Q: The target is a DinB-like domain-containing protein from Actinomycetes, with this sequence: MSNDLTRRLAEQLDWHWAHQLRPRLAGLTDDEYFWEPVPDCWTVHRDGTVDFAYPPPTPEPVTTIAWRLAHLIVGVLGARTHSHFGGPPADYGTWNYALDAESALAQLDEAYAGWITGVRGLDDADLTKPCGPAEGPYAAEPMTALVLHINREMIHHGAEIALLRDLFAHTKEN

The starting design is a 65-residue minibinder: QELTTYQKLVIILFALGKAVKRVKYENPGNEEVQKIGDEILKLISEAYEKVVEEYAPEDSDFWAR

Co-folded model of the target and the binder:
């Protein structure tokens, strides 16, 4: 009984986490966390609320690092860990959004640990099963499709966050 | 375009959560407001779970969020 596919999927994400995403967040300051490179960014607000709209505005808003981290913590990792692996509830409306960078990184670390532990607990047979009703119109898709989706979201938004930090360092007096 | 049932309910729950958080923010030293607010947020979170279970299959843009 080989778990080669499960292991490779987990390794893709964990390598990116350990060598790219998480190290690029080391020392994240509150100034970086809340930086708005253009007016009217979507962000996390001091009252603990977050910007959100269906449909999103056109053109799609630029976001702060705070907002992008909140998306990873809640929508990408937290909600899915809850639904599939028994993690704590997470939803955009009630989440206790971090109001400082260090707290946000703690939330991200916890959410990531829950997700990657869950994925590592799967075997290759589990990957072929439908991901289920929590995934809405994609409920009939195999668990492999969900795991690939989460890997893509983490890599995609991790790159966006890293770019925002680089832009902060190179375009703003700090 | 016309919002799905899922999208409408998510917007309602989000707006309610936002309102509760603002009341809590405006009353940081009031322990009763904090406790009632947290109880309401818990109910909102429970309602959100039901919305996902009942209506998320209707939302073709579900994985776009």
């Amino acid at each position: 009984m080989s778990n080669d596919l499960t292991r490779r999927l987990a390794e893709q994400l964990d390598w990116h986490w350990a060598h790219q995403l998480r190290p690029r967040l080391a020392g994240l300051t509150d100034d970086e966390y809340f930086w708005e490179p253009v007016p009217d960014c979507w962000t996390v607000h001091r009252d603990g609320t977050v910007d959100f709209a269906y449909p999103p505005p056109t053109p799609e808003p630029v976001t702060t690092i705070a907002w992008r981290l909140a998306h990873l913590i809640v929508g990408v990792l937290g909600a899915r860990t809850h639904s599939h692996f028994g993690g704590p509830p997470a939803d955009y409306g009630t989440w206790n959004y971090a109001l400082d960078a260090e707290s946000a990184l703690a939330q991200l670390d916890e959410a990531y640990a829950g997700w990657i532990t869950g994925v590592r607990g799967l075997d290759d047979a589990d990957l072929t099963k439908p991901c289920g009703p929590a995934e809405g119109p994609y409920a009939a898709e195999p668990m492999t499709a969900l795991v690939l989706h989460i890997n893509r979201e983490m890599i995609h938004h991790g790159a966006e966050i890293a770019l925002l930090r680089d832009l902060f360092a190179h375009t703003k007096e700090n | 375009q016309e919002l799905t049932t899922y999208q409408k309910l998510v917007i309602i729950l989000f707006a309610l959560g936002k309102a509760v958080k603002r009341v809590k923010y405006e009353n940081p030293g009031n322990e009763e407001v904090q406790k009632i607010g947290d109880e309401i947020l818990k109910l909102i979170s429970e309602a959100y779970e039901k919305v996902v279970e009942e209506y998320a299959p209707e939302d073709s843009d579900f994985w776009a969020r």

How does it sit on the target?

A: The structures and binding changes here are all computed predictions, not measurements. The binder's first helix lies along target loops, with Phe14 against the target's Val50, Phe52, Tyr92 and Gly93. Binder Lys21 hydrogen-bonds to the loop backbone, and Arg22 forms a salt bridge with target Asp47. The second helix meets target His82, Asp91, Thr94 and Ala134, while the tail sets Trp63 against target Tyr138, Ala145, Leu146 and His149.

Q: Does the mutation Pro57His make this a weaker binder?

A: It is predicted to be much stronger, in fact, and becomes the best design so far. Proline, at the end of the second helix, rests on target Gly136, whereas histidine only grazes Gly136 and Pro137. These contacts don't explain so large a gain.

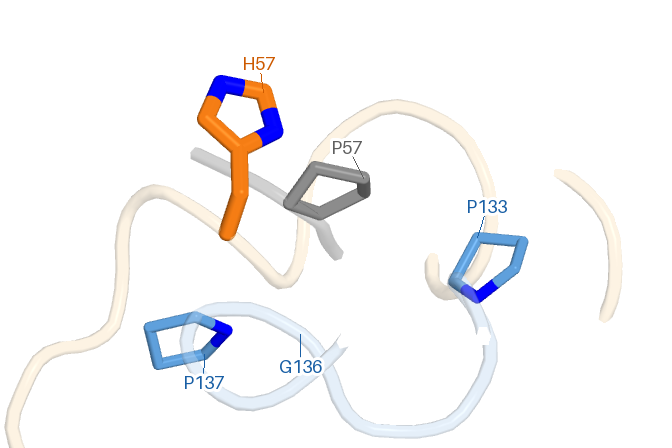
Pro57His near target Pro133, Gly136 and Pro137, with the old side chain gray, the new one orange and target residues blue. Dashes in these pictures mark polar contacts in a single prediction; some don't hold up in repeat predictions, and the text doesn't count them.

Q: With His57 in place, what happens if we go with Tyr48His?

A: Predicted binding is roughly unchanged, so tyrosine stays. Either ring lies against target Asp91 from the second helix, which suggests the smaller one suffices.

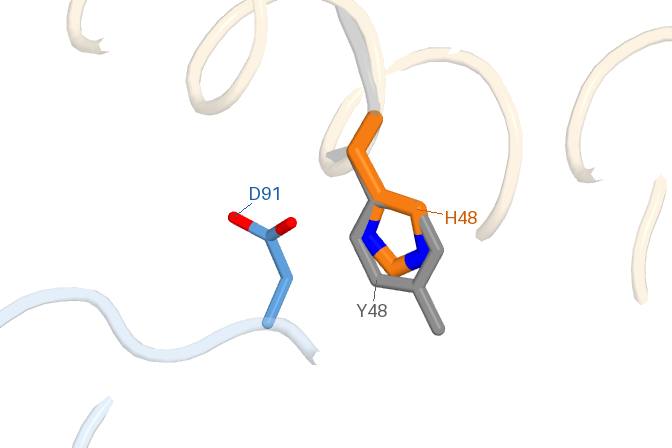
Tyr48His beside target Asp91.

Q: How does Val10Met alter recognition of the target?

A: Modelled recognition is about the same, and the mutation is set aside. In the first helix, valine contacts target Phe52 and Tyr54, while methionine only brushes Tyr54, at no apparent cost.

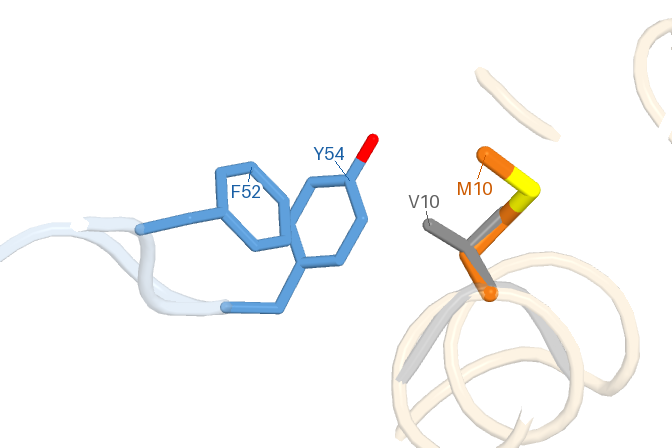
Val10Met with target Phe52 and Tyr54.

Q: Does Val52Ile reduce the binder's hold?

A: No, the predicted hold is essentially unaffected, so valine remains. Both branched side chains meet target Ala134 from the second helix. Binder Tyr48 gains contact with target Gly93, without evident benefit.

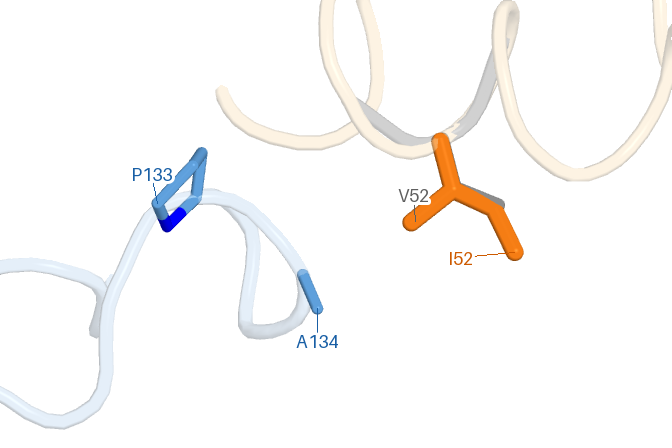
Val52Ile near target Pro133 and Ala134.

Q: Does Trp63Asp make it a weaker binder?

A: Yes, it is predicted to be weaker, and tryptophan stays. Besides its nonpolar contacts, the tryptophan hydrogen-bonds to target Glu135. Aspartate finds no lasting partner, probably being too small and polar to replace the ring. The binder shifts, and although its Asp61 gains a salt bridge with target Arg80, its Leu3 and Phe62 leave target Tyr54 and Pro137.

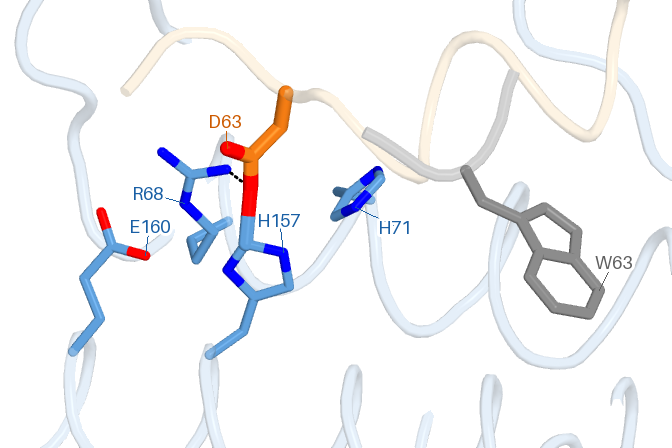
Trp63Asp, with the old binder laid onto the new pose, and target Arg68, His71, His157 and Glu160.

Q: What happens to binding with Gly17Asn?

A: It is predicted to get much weaker, so the mutation is dropped. This first-helix glycine scarcely reaches target Gly93. Asparagine presses against that residue and hydrogen-bonds to its backbone. The added contacts don't explain the loss, though the space may be too tight for an amide.

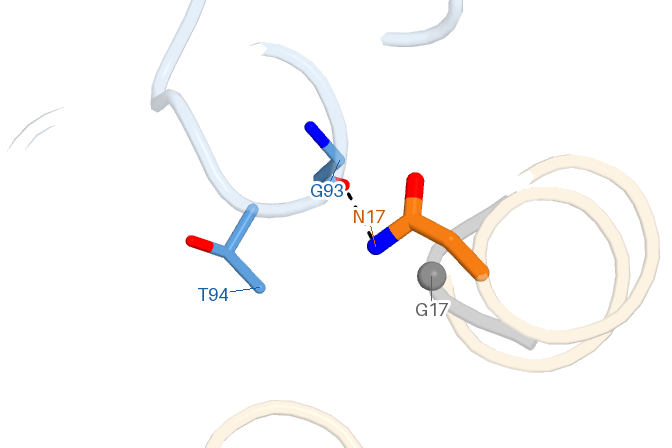
Gly17Asn beside target Gly93 and Thr94.

Q: How does Arg65Tyr alter recognition?

A: Computed recognition hardly moves, and arginine stays. The binder's terminal residue trades a hydrogen bond to target Tyr54 for a hydrogen bond and packing with target Glu60, apparently an even exchange.

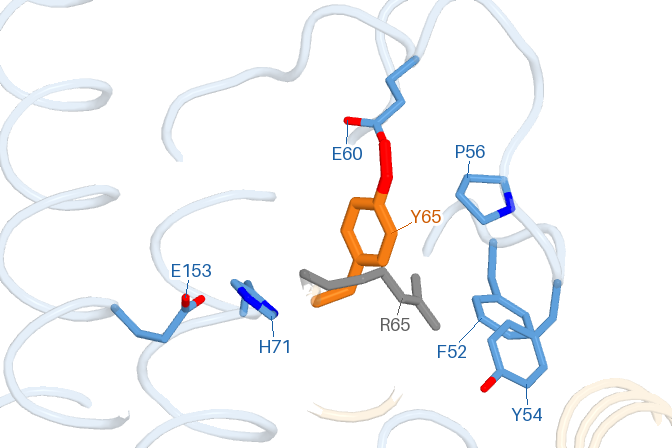
Arg65Tyr with target residues including Tyr54, Pro56, Glu60 and His71.

Q: Does Val10Met/Gly17Ala/Tyr48His loosen the hold?

A: No, the predicted hold becomes firmer, and all three mutations enter the best design so far. Ala17 settles against target Gly93, His48 keeps the contact with target Asp91, and Met10 just skims target Tyr54. Binder Lys21 adds contact with target Gly48 and a hydrogen bond to the Gly93 backbone, while binder Leu3 leaves target Tyr54.

Met10 and His48 each make little difference alone, so perhaps alanine's methyl fills a gap too small for asparagine. But alanine isn't tested alone, and the credit belongs to the combination.

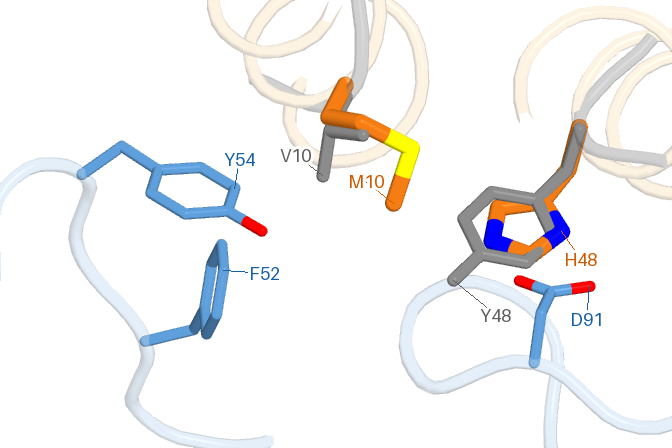
Val10Met and Tyr48His with target Phe52, Tyr54 and Asp91.

Q: Is that design a weaker binder with Tyr6Leu?

A: Yes, weaker in the prediction, so tyrosine is retained. It only brushes target Tyr54 from the first helix, and leucine has no stable contact. Other contacts rearrange: binder Gln7 gains a hydrogen bond to target Tyr54, for instance, but binder Ile11, Leu41 and Val52 lose their packing. The tyrosine may help seat the helices indirectly.

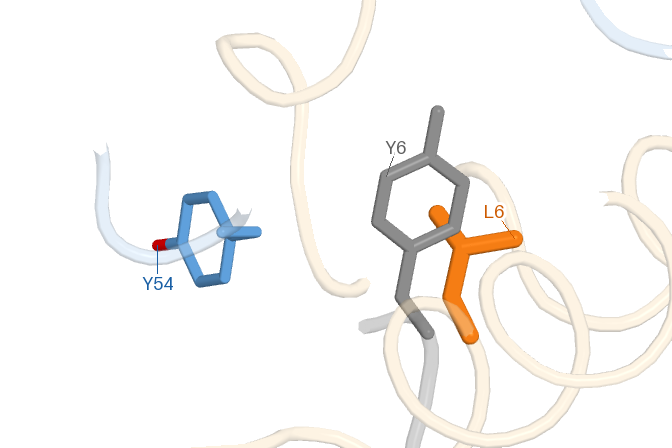
Tyr6Leu near target Tyr54.

Q: What happens if we go with Gln7Phe?

A: Predicted binding improves, making this the best design so far. From the first helix, glutamine meets target Tyr54, while phenylalanine covers both Tyr54 and Pro55, whose rings plausibly suit an aromatic partner. Binder Leu3 and Phe14 also gain contacts on that patch, and the backbone of binder Ser60 hydrogen-bonds to target Tyr138.

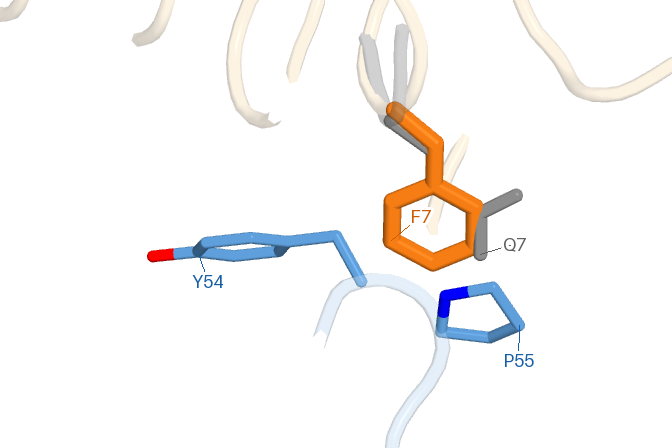
Gln7Phe with target Tyr54 and Pro55.

Q: How does Glu53Met affect recognition?

A: It is expected to stay about level, so glutamate remains. Glutamate, on the second helix, hardly reaches target Pro133. Methionine lies against both Pro133 and Ala134, but the extra contact brings no clear advantage.

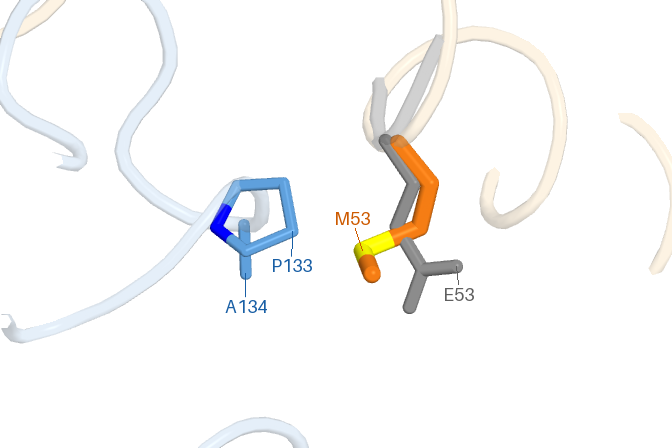
Glu53Met beside target Pro133 and Ala134.

Q: Does Lys21Ile/Arg22Val/Tyr25Phe reduce the hold?

A: Yes, the predicted hold is greatly reduced, and the step is discarded. Beforehand, Lys21 hydrogen-bonds to the target backbone at Gly48, Gly93 and Trp95, Arg22 pairs with target Asp47, and Tyr25 leans on target Arg46 and Asp47. The variant can't be placed reliably, so its contacts are unknown. Losing the polar bonds is a likely cause, but no single mutation can be blamed.

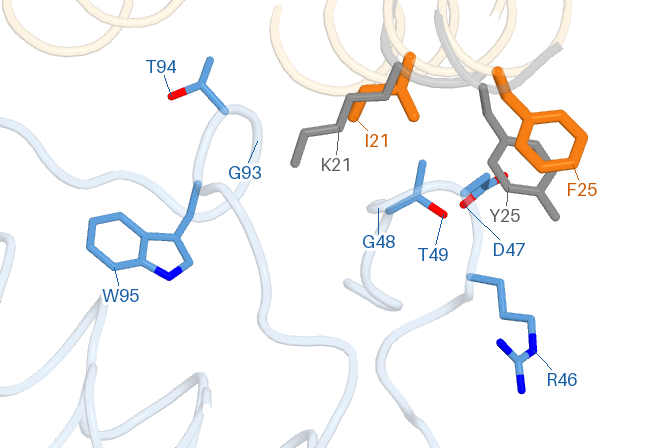
Lys21Ile and Tyr25Phe laid onto the earlier pose, near target Arg46, Asp47, Gly48, Gly93 and Trp95.

Q: Does Lys18Ile make it a weaker binder?

A: It is predicted to be about equivalent, and lysine stays. Both side chains touch target Thr49 from the first helix, so the charge seems dispensable here. Binder Leu3 loses target Pro55 with little consequence.

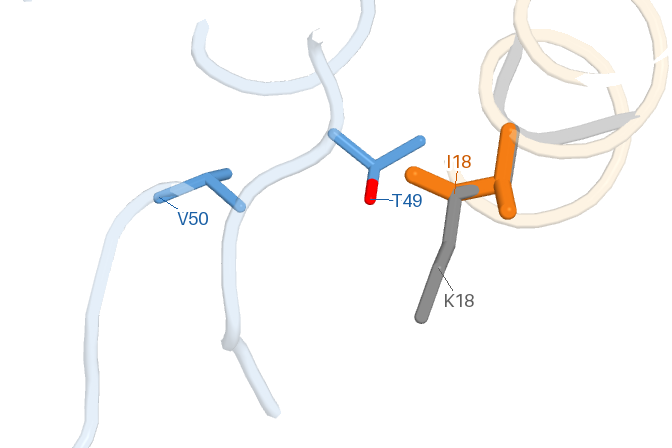
Lys18Ile near target Thr49 and Val50.

Q: What happens with Lys21Gln/Ala56Ser/Trp63Leu?

A: Modelled binding gets far weaker, so none is kept. This step replaces the backbone-binding lysine, the tail's broad ring, and a second-helix alanine that grazes target Gly136 and Pro137. No dependable arrangement of the complex emerges, and the mutations' effects can't be separated.

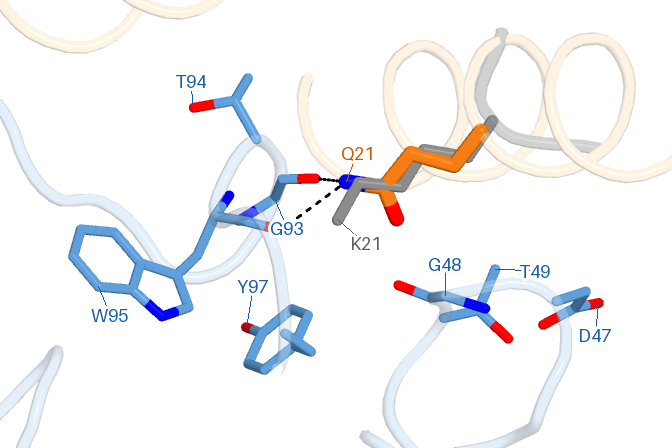
Lys21Gln with target residues including Gly48, Thr49, Gly93 and Trp95.

Q: How does Trp63His alone alter recognition?

A: Predicted recognition worsens sharply, so tryptophan stays. Histidine gives up the site around target Glu135, Tyr138 and His149, instead touching and hydrogen-bonding to target Tyr92. The binder shifts, gaining some contacts, but its Phe7 loses target Pro55 and its Met10 loses target Tyr54. A smaller, more polar ring apparently can't anchor the tail in the same place.

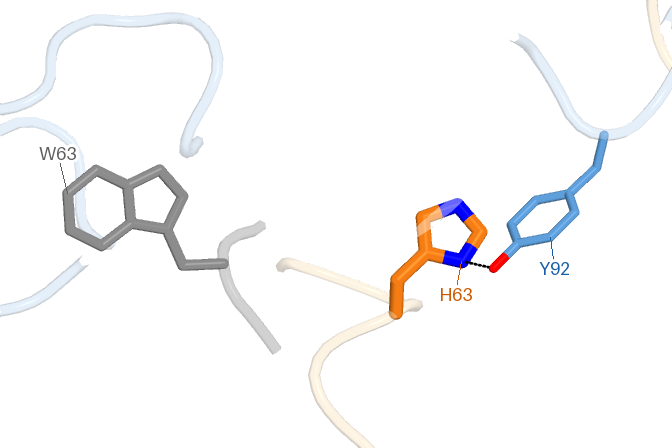
Trp63His near target Tyr92, with the old binder laid onto the new pose.

Q: Does Lys21Tyr/Ser45Tyr/Phe62Gln lessen the hold?

A: Yes, the computed hold is far poorer, and the step is dropped. Along with Lys21, it replaces second-helix Ser45, which hydrogen-bonds to target Asp91, and the tail's Phe62, which rests on target Glu135 and Pro137. The variant's placement is too uncertain to show new contacts, and any of the mutations could contribute.

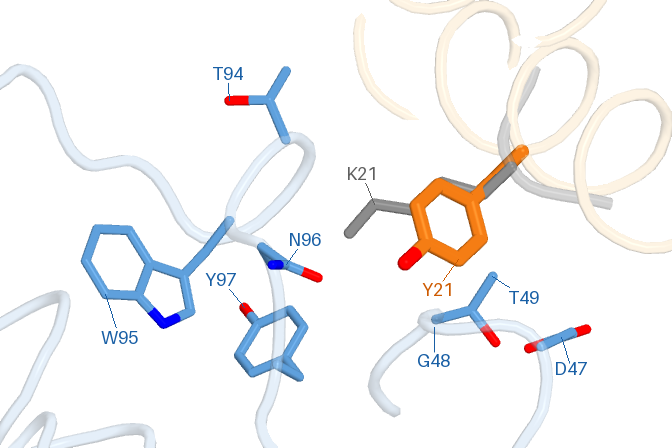
Lys21Tyr laid onto the earlier pose, near target Gly48, Thr49, Thr94 and Trp95.

Q: Does Ser60Tyr weaken the binder?

A: No, predicted binding is comparable, and serine remains. This tail position hydrogen-bonds to target Tyr138 through its backbone either way, which may be why the swap matters little.

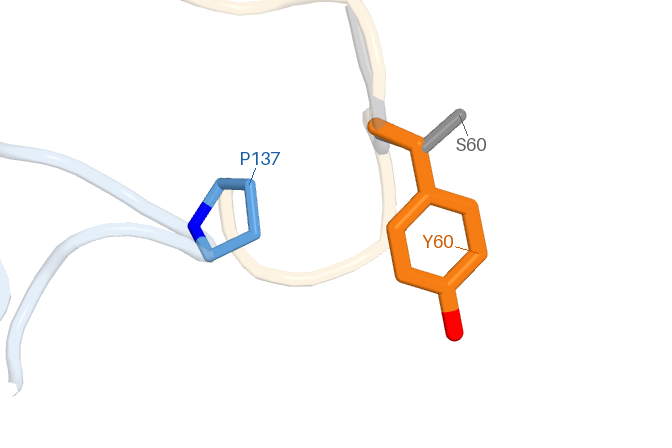
Ser60Tyr near target Pro137.

Q: Which design comes out best overall?

A: The one carrying Gln7Phe/Val10Met/Gly17Ala/Tyr48His/Pro57His. It is predicted to bind far better than the start, with a confidently modelled interface. Its sequence is: QELTTYFKLMIILFALAKAVKRVKYENPGNEEVQKIGDEILKLISEAHEKVVEEYAHEDSDFWAR

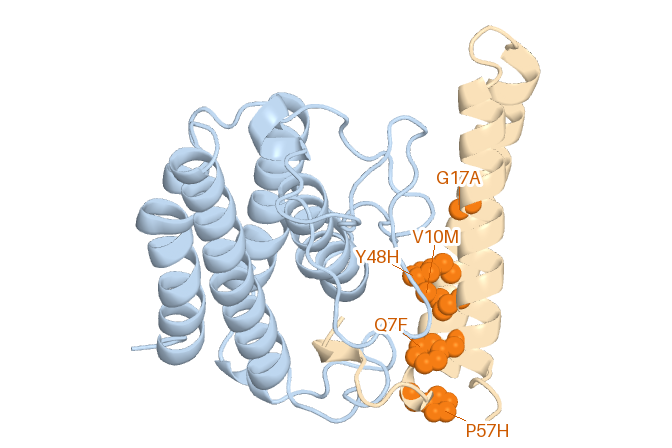
The whole final complex, with the target pale blue, the binder pale orange and side chains that differ from the start as orange spheres.

Q: So what does this target want from a binder?

A: The predictions favor a first helix with aromatic residues at 7 and 14, against the target loop bearing Phe52, Tyr54 and Pro55, and a small residue such as alanine at 17, facing target Gly93. They favor keeping binder Lys21 for backbone hydrogen bonds and Arg22 for target Asp47, though both are only changed alongside other residues. They also prefer histidine over proline at binder position 57, for unclear reasons, and tryptophan at 63, spanning target Tyr138, Ala145, Leu146 and His149.

Binder positions 10, 18, 48, 52, 53, 60 and 65 tolerate the single mutations tried. The predictions argue against asparagine at 17, leucine at 6, aspartate or histidine at 63, and replacing Lys21 together with other interface residues.